The target was a bacterial DUF2442 domain-containing protein.

Target sequence: MDQLLDVTAVRVKPNYRLELEFENGERRLFDMSSYMNKKPFVCLKDSPLFACAFIDYGTVVWPGEIDIAPETLYDRSVPF

Starting minibinder sequence: MTIREIIQRADRLSRQAAALEGLRILREGYAEFVRVVAEHPRAYSPDRVRTAGAKLIRIFLKALRRYLAEQ

The two are predicted to dock like this:
Amino acid sequence: MDQLLDVTAVRVKPNYRLELEFENGERRLFDMSSYMNKKPFVCLKDSPLFACAFIDYGTVVWPGEIDIAPETLYDRSVPF
Amino acid sequence: MTIREIIQRADRLSRQAAALEGLRILREGYAEFVRVVAEHPRAYSPDRVRTAGAKLIRIFLKALRRYLAEQ
Repeated sequence: MDQLLDVTAVRVKPNYRLELEFENGERRLFDMSSYMNKKPFVCLKDSPLFACAFIDYGTVVWPGEIDIAPETLYDRSVPF
Repeated sequence: MTIREIIQRADRLSRQAAALEGLRILREGYAEFVRVVAEHPRAYSPDRVRTAGAKLIRIFLKALRRYLAEQ
């Protein structure tokens, strides 16, 4: 709650992993595989659209107005 | 203007503005968000409205922190 860290960069890796950089300079790896069977992310499973992730309004966004909270990305990722 | 475009604009302009100006931009963006939702009562699910509001509030809180840090 006290840190509202924006994501500033994303790199898509195999097996539904995201390499992330946050505005404080931290680099973290987020494993999205457990989310891929849930709405709205199920639309990205087995689709080339997963690789089309980009940064907007401080978080990771996909085509189709799909996004994920930056706090989820930070809290559920690990340093790398 | 869609709810997403309101969020994108609020994020972009608040980052570009001086801290106090950023707060003004966000107040106007939230007012526009309320108008758009009211004018299109069937276009956006309650969940989309709630999450869009939370995104705007997050952007506002970050701008407020910048303002306070500059005082």

Every structure and every change in binding described here came from computation, not measurement.

## Mutant 1: D47->G

Versus the running best, at this point the starting binder, D47->G was predicted to bind about equally well. Position 47 lay in the binder's third helix, and neither aspartate nor glycine made a lasting contact from there. A close approach of like charges, binder D11 and target D6, disappeared without evident benefit. The substitution was not kept.

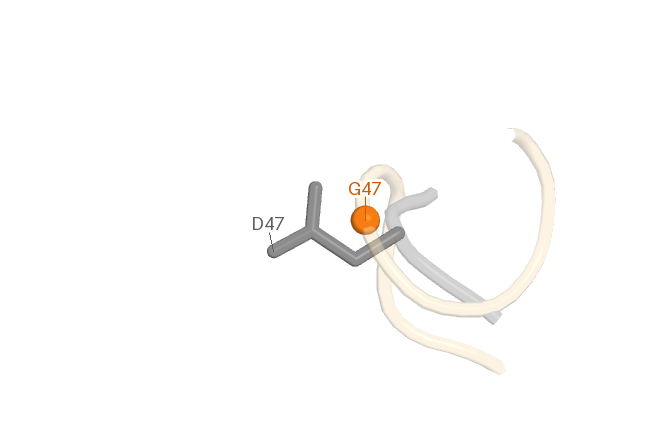
D47->G, with the old side chain in gray and the new in orange; target residues, blue in the close-ups, were too distant to be drawn here. These views use one predicted model apiece and draw its polar contacts as dashes; the discussion ignores those that don't recur across predictions.

## Mutant 2: R58->F

The R58->F variant was predicted to bind the target far worse. From helix 3, binder R58 had hydrogen-bonded to the backbone of target L4 and L5, packed against L4, P70 and E71, and formed salt bridges with D6 and E71. Phenylalanine offered bulk without charge or side-chain hydrogen bonds, a likely reason that no reliable complex could be modelled. R58 stayed.

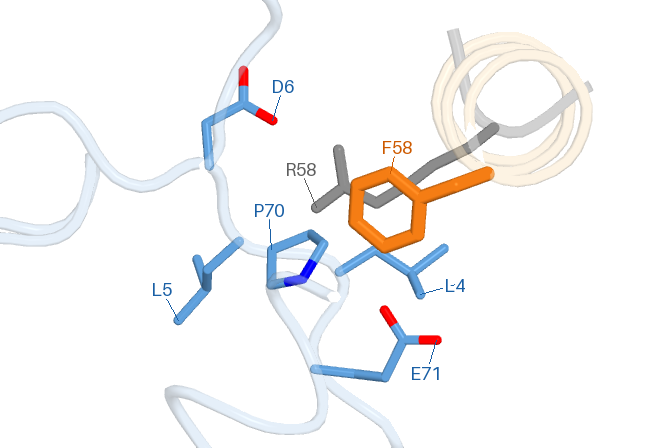
R58->F beside target L4, L5, D6, P70 and E71.

## Mutant 3: T51->R

In the prediction, the T51->R mutant looked much like the running best. Neither threonine nor arginine at this helix 3 position engaged the target consistently, so the added positive charge apparently found no partner in this design. The running best was unchanged.

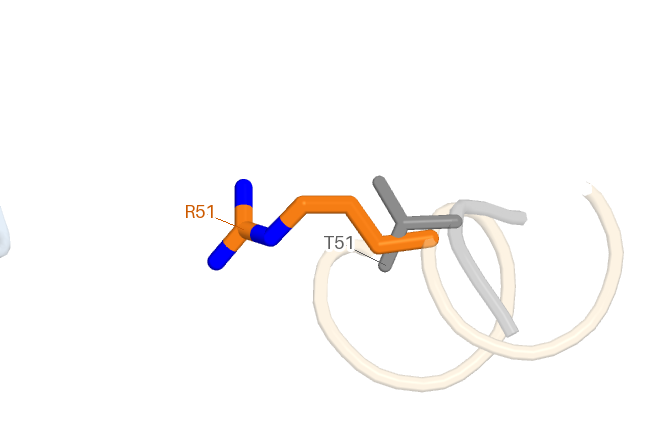
T51->R, with no target residue near enough to be drawn.

## Mutant 4: I7->V

As far as predicted binding went, I7->V was neutral. Binder I7, in helix 1, rested against target Y57, and valine did the same. Both side chains were branched and hydrophobic, and the smaller one seemed sufficient to meet the aromatic ring. With nothing gained, I7 was retained.

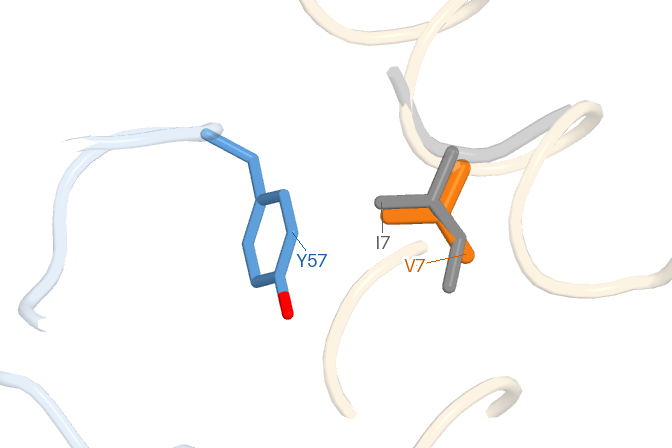
I7->V beside target Y57.

## Mutant 5: R58->W/R65->E

Compared with the running best, R58->W/R65->E was computed to bind far worse. Tryptophan could not replace the salt bridges from binder R58 to target D6 and E71. Farther along helix 3, binder R65 had hydrogen-bonded to the backbone of target D2 and lain against D2 and L4, so glutamate reversed a charge beside an acidic residue. The mutant's placement was uncertain, and either substitution could have been responsible. Both were discarded.

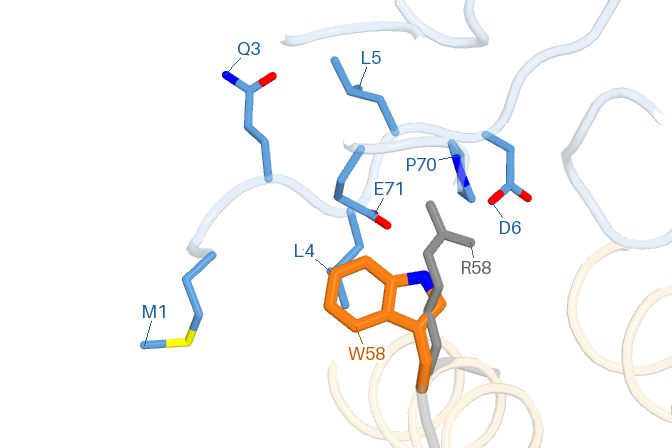
R58->W, laid onto the earlier design's pose, near target L4, L5, D6, P70 and E71.

## Mutant 6: R48->F/R58->M

The R48->F/R58->M variant was expected to bind the target far worse. It removed both the salt bridge from binder R48 to target E65 and the polar network around binder R58, and it yielded no dependable binding arrangement. Methionine might have imitated the hydrocarbon stem of arginine, but not its charged tip. Loss of positive charge from helix 3 was a plausible cause, although the substitutions' effects could not be separated. Neither was kept.

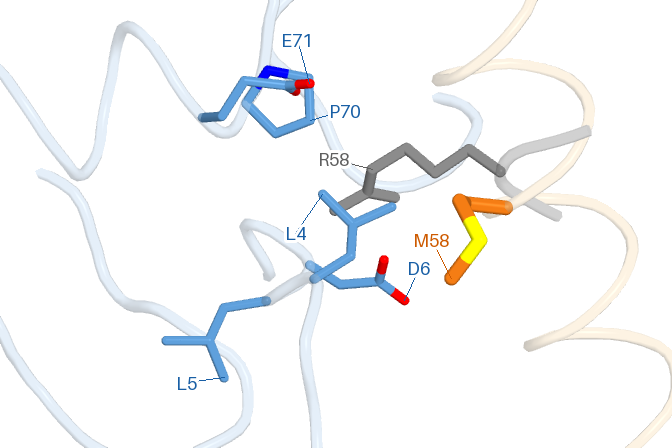
R58->M beside target L4, L5, D6, P70 and E71.

## Mutant 7: R4->N/Q8->Y

As modelled, the R4->N/Q8->Y mutant looked like a step backward. In helix 1, binder R4 had leaned on target E65, while binder Q8 had hydrogen-bonded to target D56 and touched D56 and Y57. Asparagine may have been too short, or tyrosine too bulky, but the complex was too uncertain to tell. The pair was dropped.

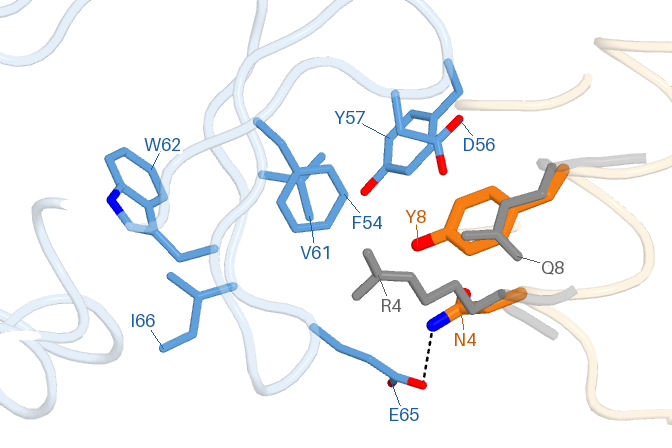
R4->N/Q8->Y near target F54, D56, Y57, V61 and E65.

## Mutant 8: K62->Q

For predicted binding, K62->Q was strongly detrimental. Binder K62, in helix 3, had formed salt bridges with target D6 and E23, hydrogen-bonded to the backbone of L4, and packed against L4 and D6. Glutamine could still donate hydrogen bonds, yet the mutant could not be placed with confidence. This single substitution suggested that the site needed the charge and reach of lysine, which was retained.

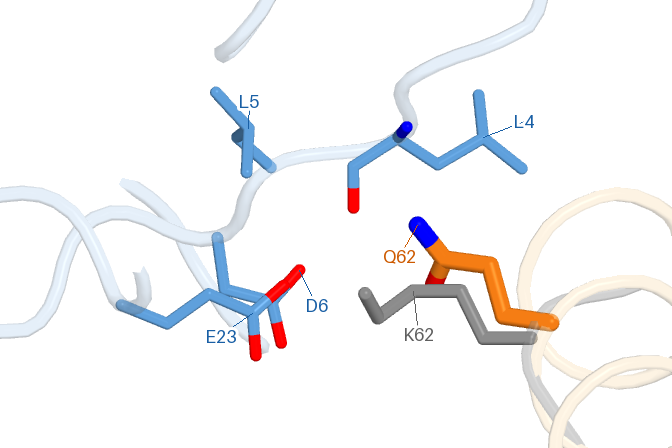
K62->Q, laid onto the earlier design's pose, with target L4, L5, D6 and E23.

## Mutant 9: R4->K/K62->S

Versus the running best, R4->K/K62->S was predicted to bind far worse. Lysine preserved the charge at binder position 4, near target E65, whereas the short, neutral serine at position 62 could not bridge to target D6 and E23. No clear binding mode emerged. Mutant 8 made the loss of K62 the likelier cause, though R4->K may have contributed. Both were set aside.

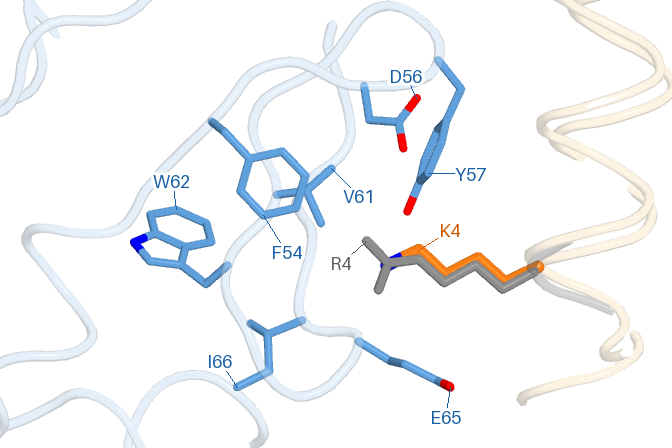
R4->K, laid onto the earlier design's pose, near target F54, D56, V61 and E65.

## Mutant 10: K55->E

The K55->E variant was predicted to bind the target better. Binder K55, in helix 3, had packed against target Y57 and formed a salt bridge with D67. Glutamate kept the packing and gave up the bridge, but binder R48 now paired with target D67. Binder T2 also gained a hydrogen bond to target E65, and binder D11 no longer sat close to target D6.

The benefit therefore seemed to come from rearranged contacts around the substitution, showing that a single salt bridge had to be judged together with its neighbors. This mutant became the running best.

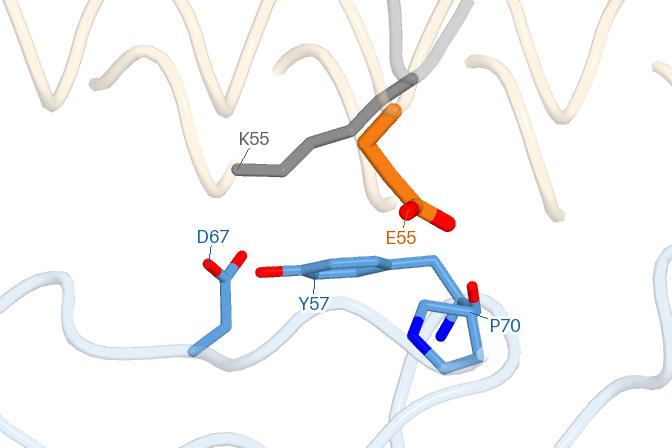
K55->E beside target Y57, D67 and P70.

## Mutant 11: A18->S/T51->R

In the computation, the A18->S/T51->R mutant looked like a large improvement. Binder T51 had only grazed target D67, whereas R51 formed a salt bridge with it and packed against D67 and A69. Binder position 18, in a loop, made no persistent contact before or after. Elsewhere, binder R4 gained packing against target F54, and binder Q8 lost its hydrogen bond to target D56.

The arginine offered the more obvious explanation, although it had been neutral in mutant 3. Replacing K55, one helical turn away, with glutamate may have relieved repulsion and left target D67 available. A contribution from S18 could not be excluded, and both substitutions joined E55 in the running best.

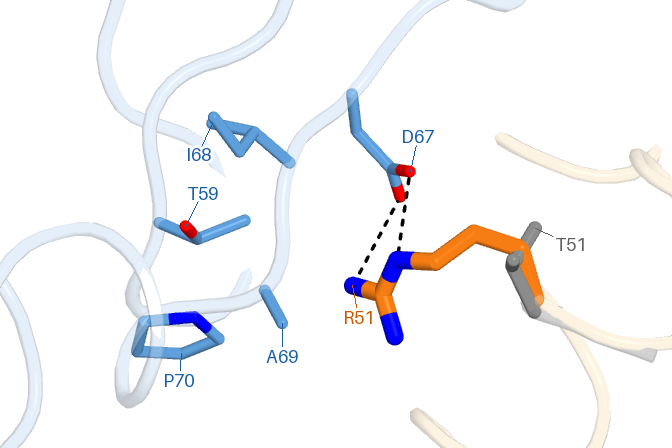
T51->R beside target T59, D67, I68, A69 and P70.

## Mutant 12: D11->L/R65->N

As far as modelled binding went, D11->L/R65->N was highly detrimental. Leucine at binder position 11, in helix 1, touched target Y57 as aspartate had. The shorter asparagine at position 65 lost arginine's hold on target D2 and L4, a plausible source of the decline. Binder R4, Y44 and R48 also lost interactions with target V61, E65 and D67, respectively. Neither substitution was tested alone, and neither was kept.

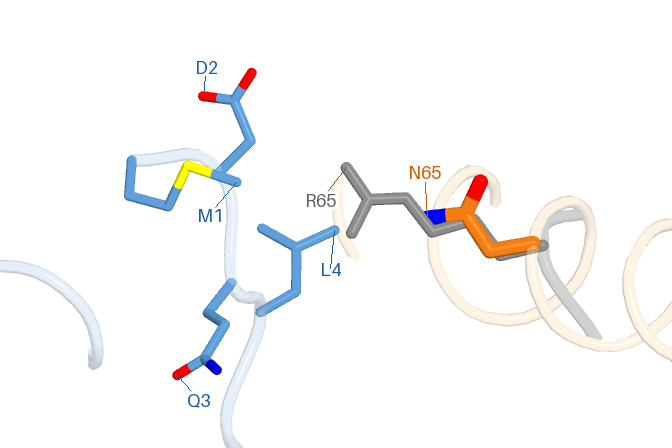
R65->N beside target M1, D2, Q3 and L4.

## Mutant 13: R4->K/I7->V

Relative to the running best, R4->K/I7->V was computed to bind far worse. By now binder R4 packed against target F54 and V61, formed a salt bridge with D56, and made a backbone hydrogen bond to E65. The mutant had no well-defined position on the target. Because valine had earlier preserved the contact with target Y57, suspicion fell on lysine, which lacked arginine's broad, flat guanidinium group. That earlier test used a different background, however, so the inference was tentative. Both were rejected.

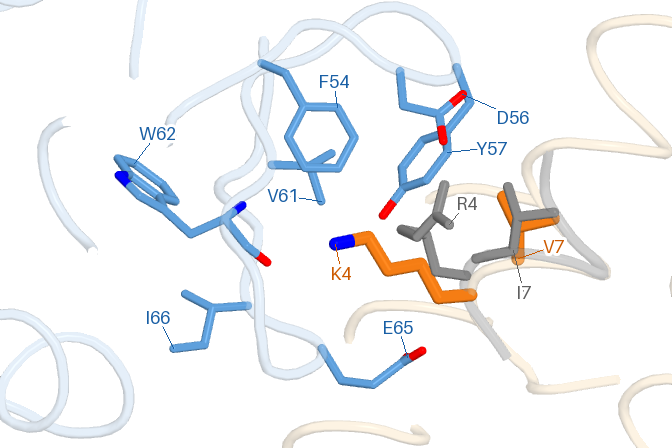
R4->K/I7->V, laid onto the earlier design's pose, near target F54, D56, Y57, V61 and E65.

## Mutant 14: R4->T

The R4->T variant was expected to bind the target worse. Threonine touched and hydrogen-bonded to target E65, but lost arginine's contacts with F54, V61 and D56. Binder Q8 regained its hydrogen bond to target D56, while binder D11 came near that same acid, and binder Y44, R48 and R58 each lost some packing. A small polar residue apparently could not replace arginine's length and charge, so R4 stayed.

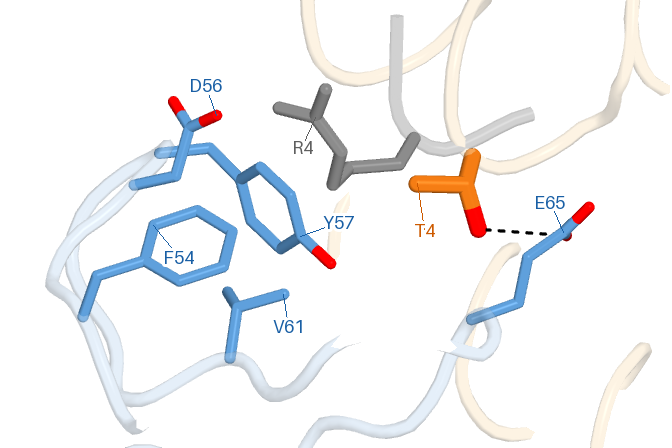
R4->T beside target F54, D56, Y57, V61 and E65.

## Mutant 15: R4->L/R51->N

As predicted by the model, the R4->L/R51->N mutant looked like a large step backward. Binder R4 and R51 had paired with target D56 and D67, respectively, and neither replacement carried a charge. The loss of these bridges probably mattered, but no trustworthy complex was obtained and the blame could not be divided. Both arginines remained.

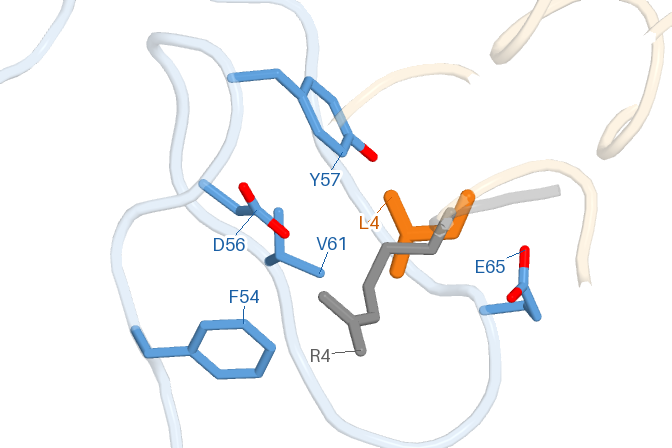
R4->L, laid onto the earlier design's pose, with target F54, D56, Y57, V61 and E65.

## Mutant 16: R65->E

In terms of predicted binding, R65->E was severely detrimental. Binder R65 had hydrogen-bonded to the backbone of target D2 and rested on L4. A glutamate side chain could not donate such a bond and was probably repelled by the target's acidic N-terminal segment, though its actual placement was unresolved. Here the substitution was damaging even with binder R58 intact, and it was discarded.

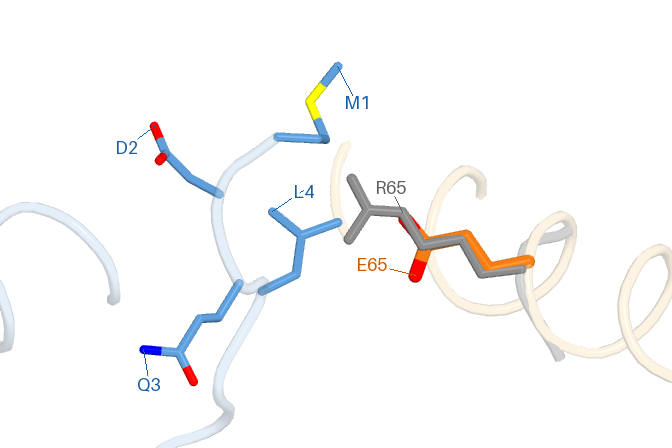
R65->E, laid onto the earlier design's pose, with target M1, D2, Q3 and L4.

## Mutant 17: I3->N/E55->F

Versus the running best, I3->N/E55->F was predicted to bind far worse. Binder I3, in helix 1, had brushed target E65, and asparagine made no stable contact. Phenylalanine at position 55 reached target D6 and G58 as well as Y57, but the binder shifted. Its T2 lost the hydrogen bond to target E65, and its R4 left target F54 and V61. Extra local packing seemed to come at the expense of other contacts, though either substitution could have caused the shift. Neither was adopted.

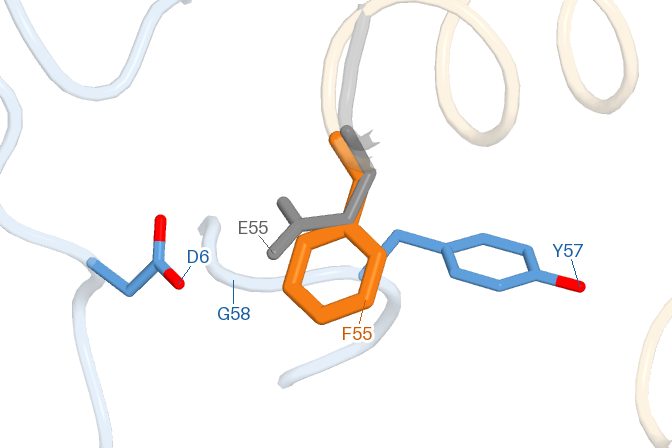
E55->F, with the old binder laid onto the new pose, beside target D6, Y57 and G58.

## Mutant 18: R58->W

The R58->W variant was computed to bind the target far worse. Tested alone this time, tryptophan again gave no credible complex. Like phenylalanine and methionine, it could not form salt bridges with target D6 and E71, suggesting that hydrophobic bulk was a poor exchange for arginine's polar network. R58 was retained.

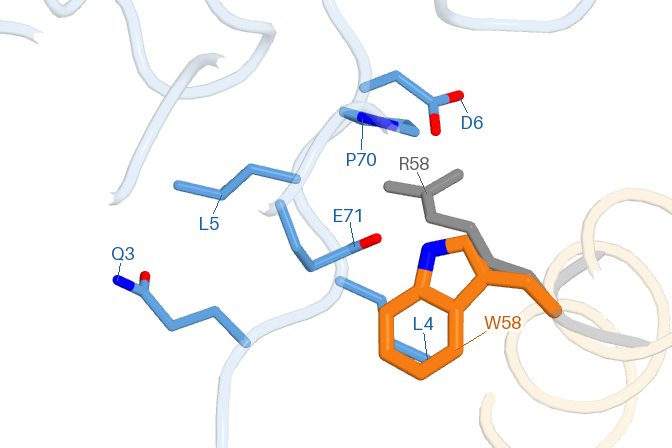
R58->W, laid onto the earlier design's pose, near target L4, L5, D6, P70 and E71.

## What the predictions favored

The best design overall was mutant 11, which carried A18->S/T51->R/K55->E. It had a confidently modelled interface and was predicted to bind far better than the starting binder.

Final sequence: MTIREIIQRADRLSRQASALEGLRILREGYAEFVRVVAEHPRAYSPDRVRRAGAELIRIFLKALRRYLAEQ

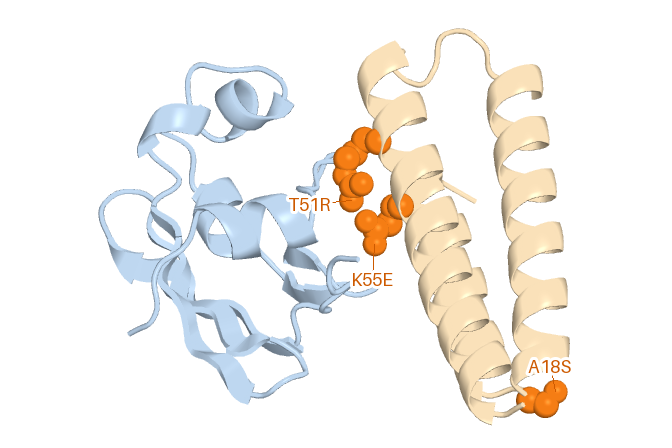
The final complex, with the target in pale blue, the binder in pale orange and the side chains of A18->S/T51->R/K55->E as orange spheres.

The predictions favored long, positively charged side chains facing the target's acidic residues. On helix 3, binder R58 bridged to target D6 and E71, and binder K62 to target D6 and E23. Together with binder R65, they also hydrogen-bonded to the target's N-terminal backbone. Binder R48 and R51 engaged the region of target E65 and D67, with R51 making its contacts in the design that also held E55 and S18. On helix 1, arginine was preferred at position 4, where it combined a salt bridge to target D56 with packing against F54 and V61. Binder position 7 met target Y57 with a branched hydrophobic side chain.

The predictions disfavored hydrophobic replacements for binder R58, neutral ones for K62, charge reversal at R65 and shorter residues at R4. Positive charge was not preferred everywhere, however: at binder position 55, glutamate fared better than lysine, apparently because it let neighboring arginines reach the target.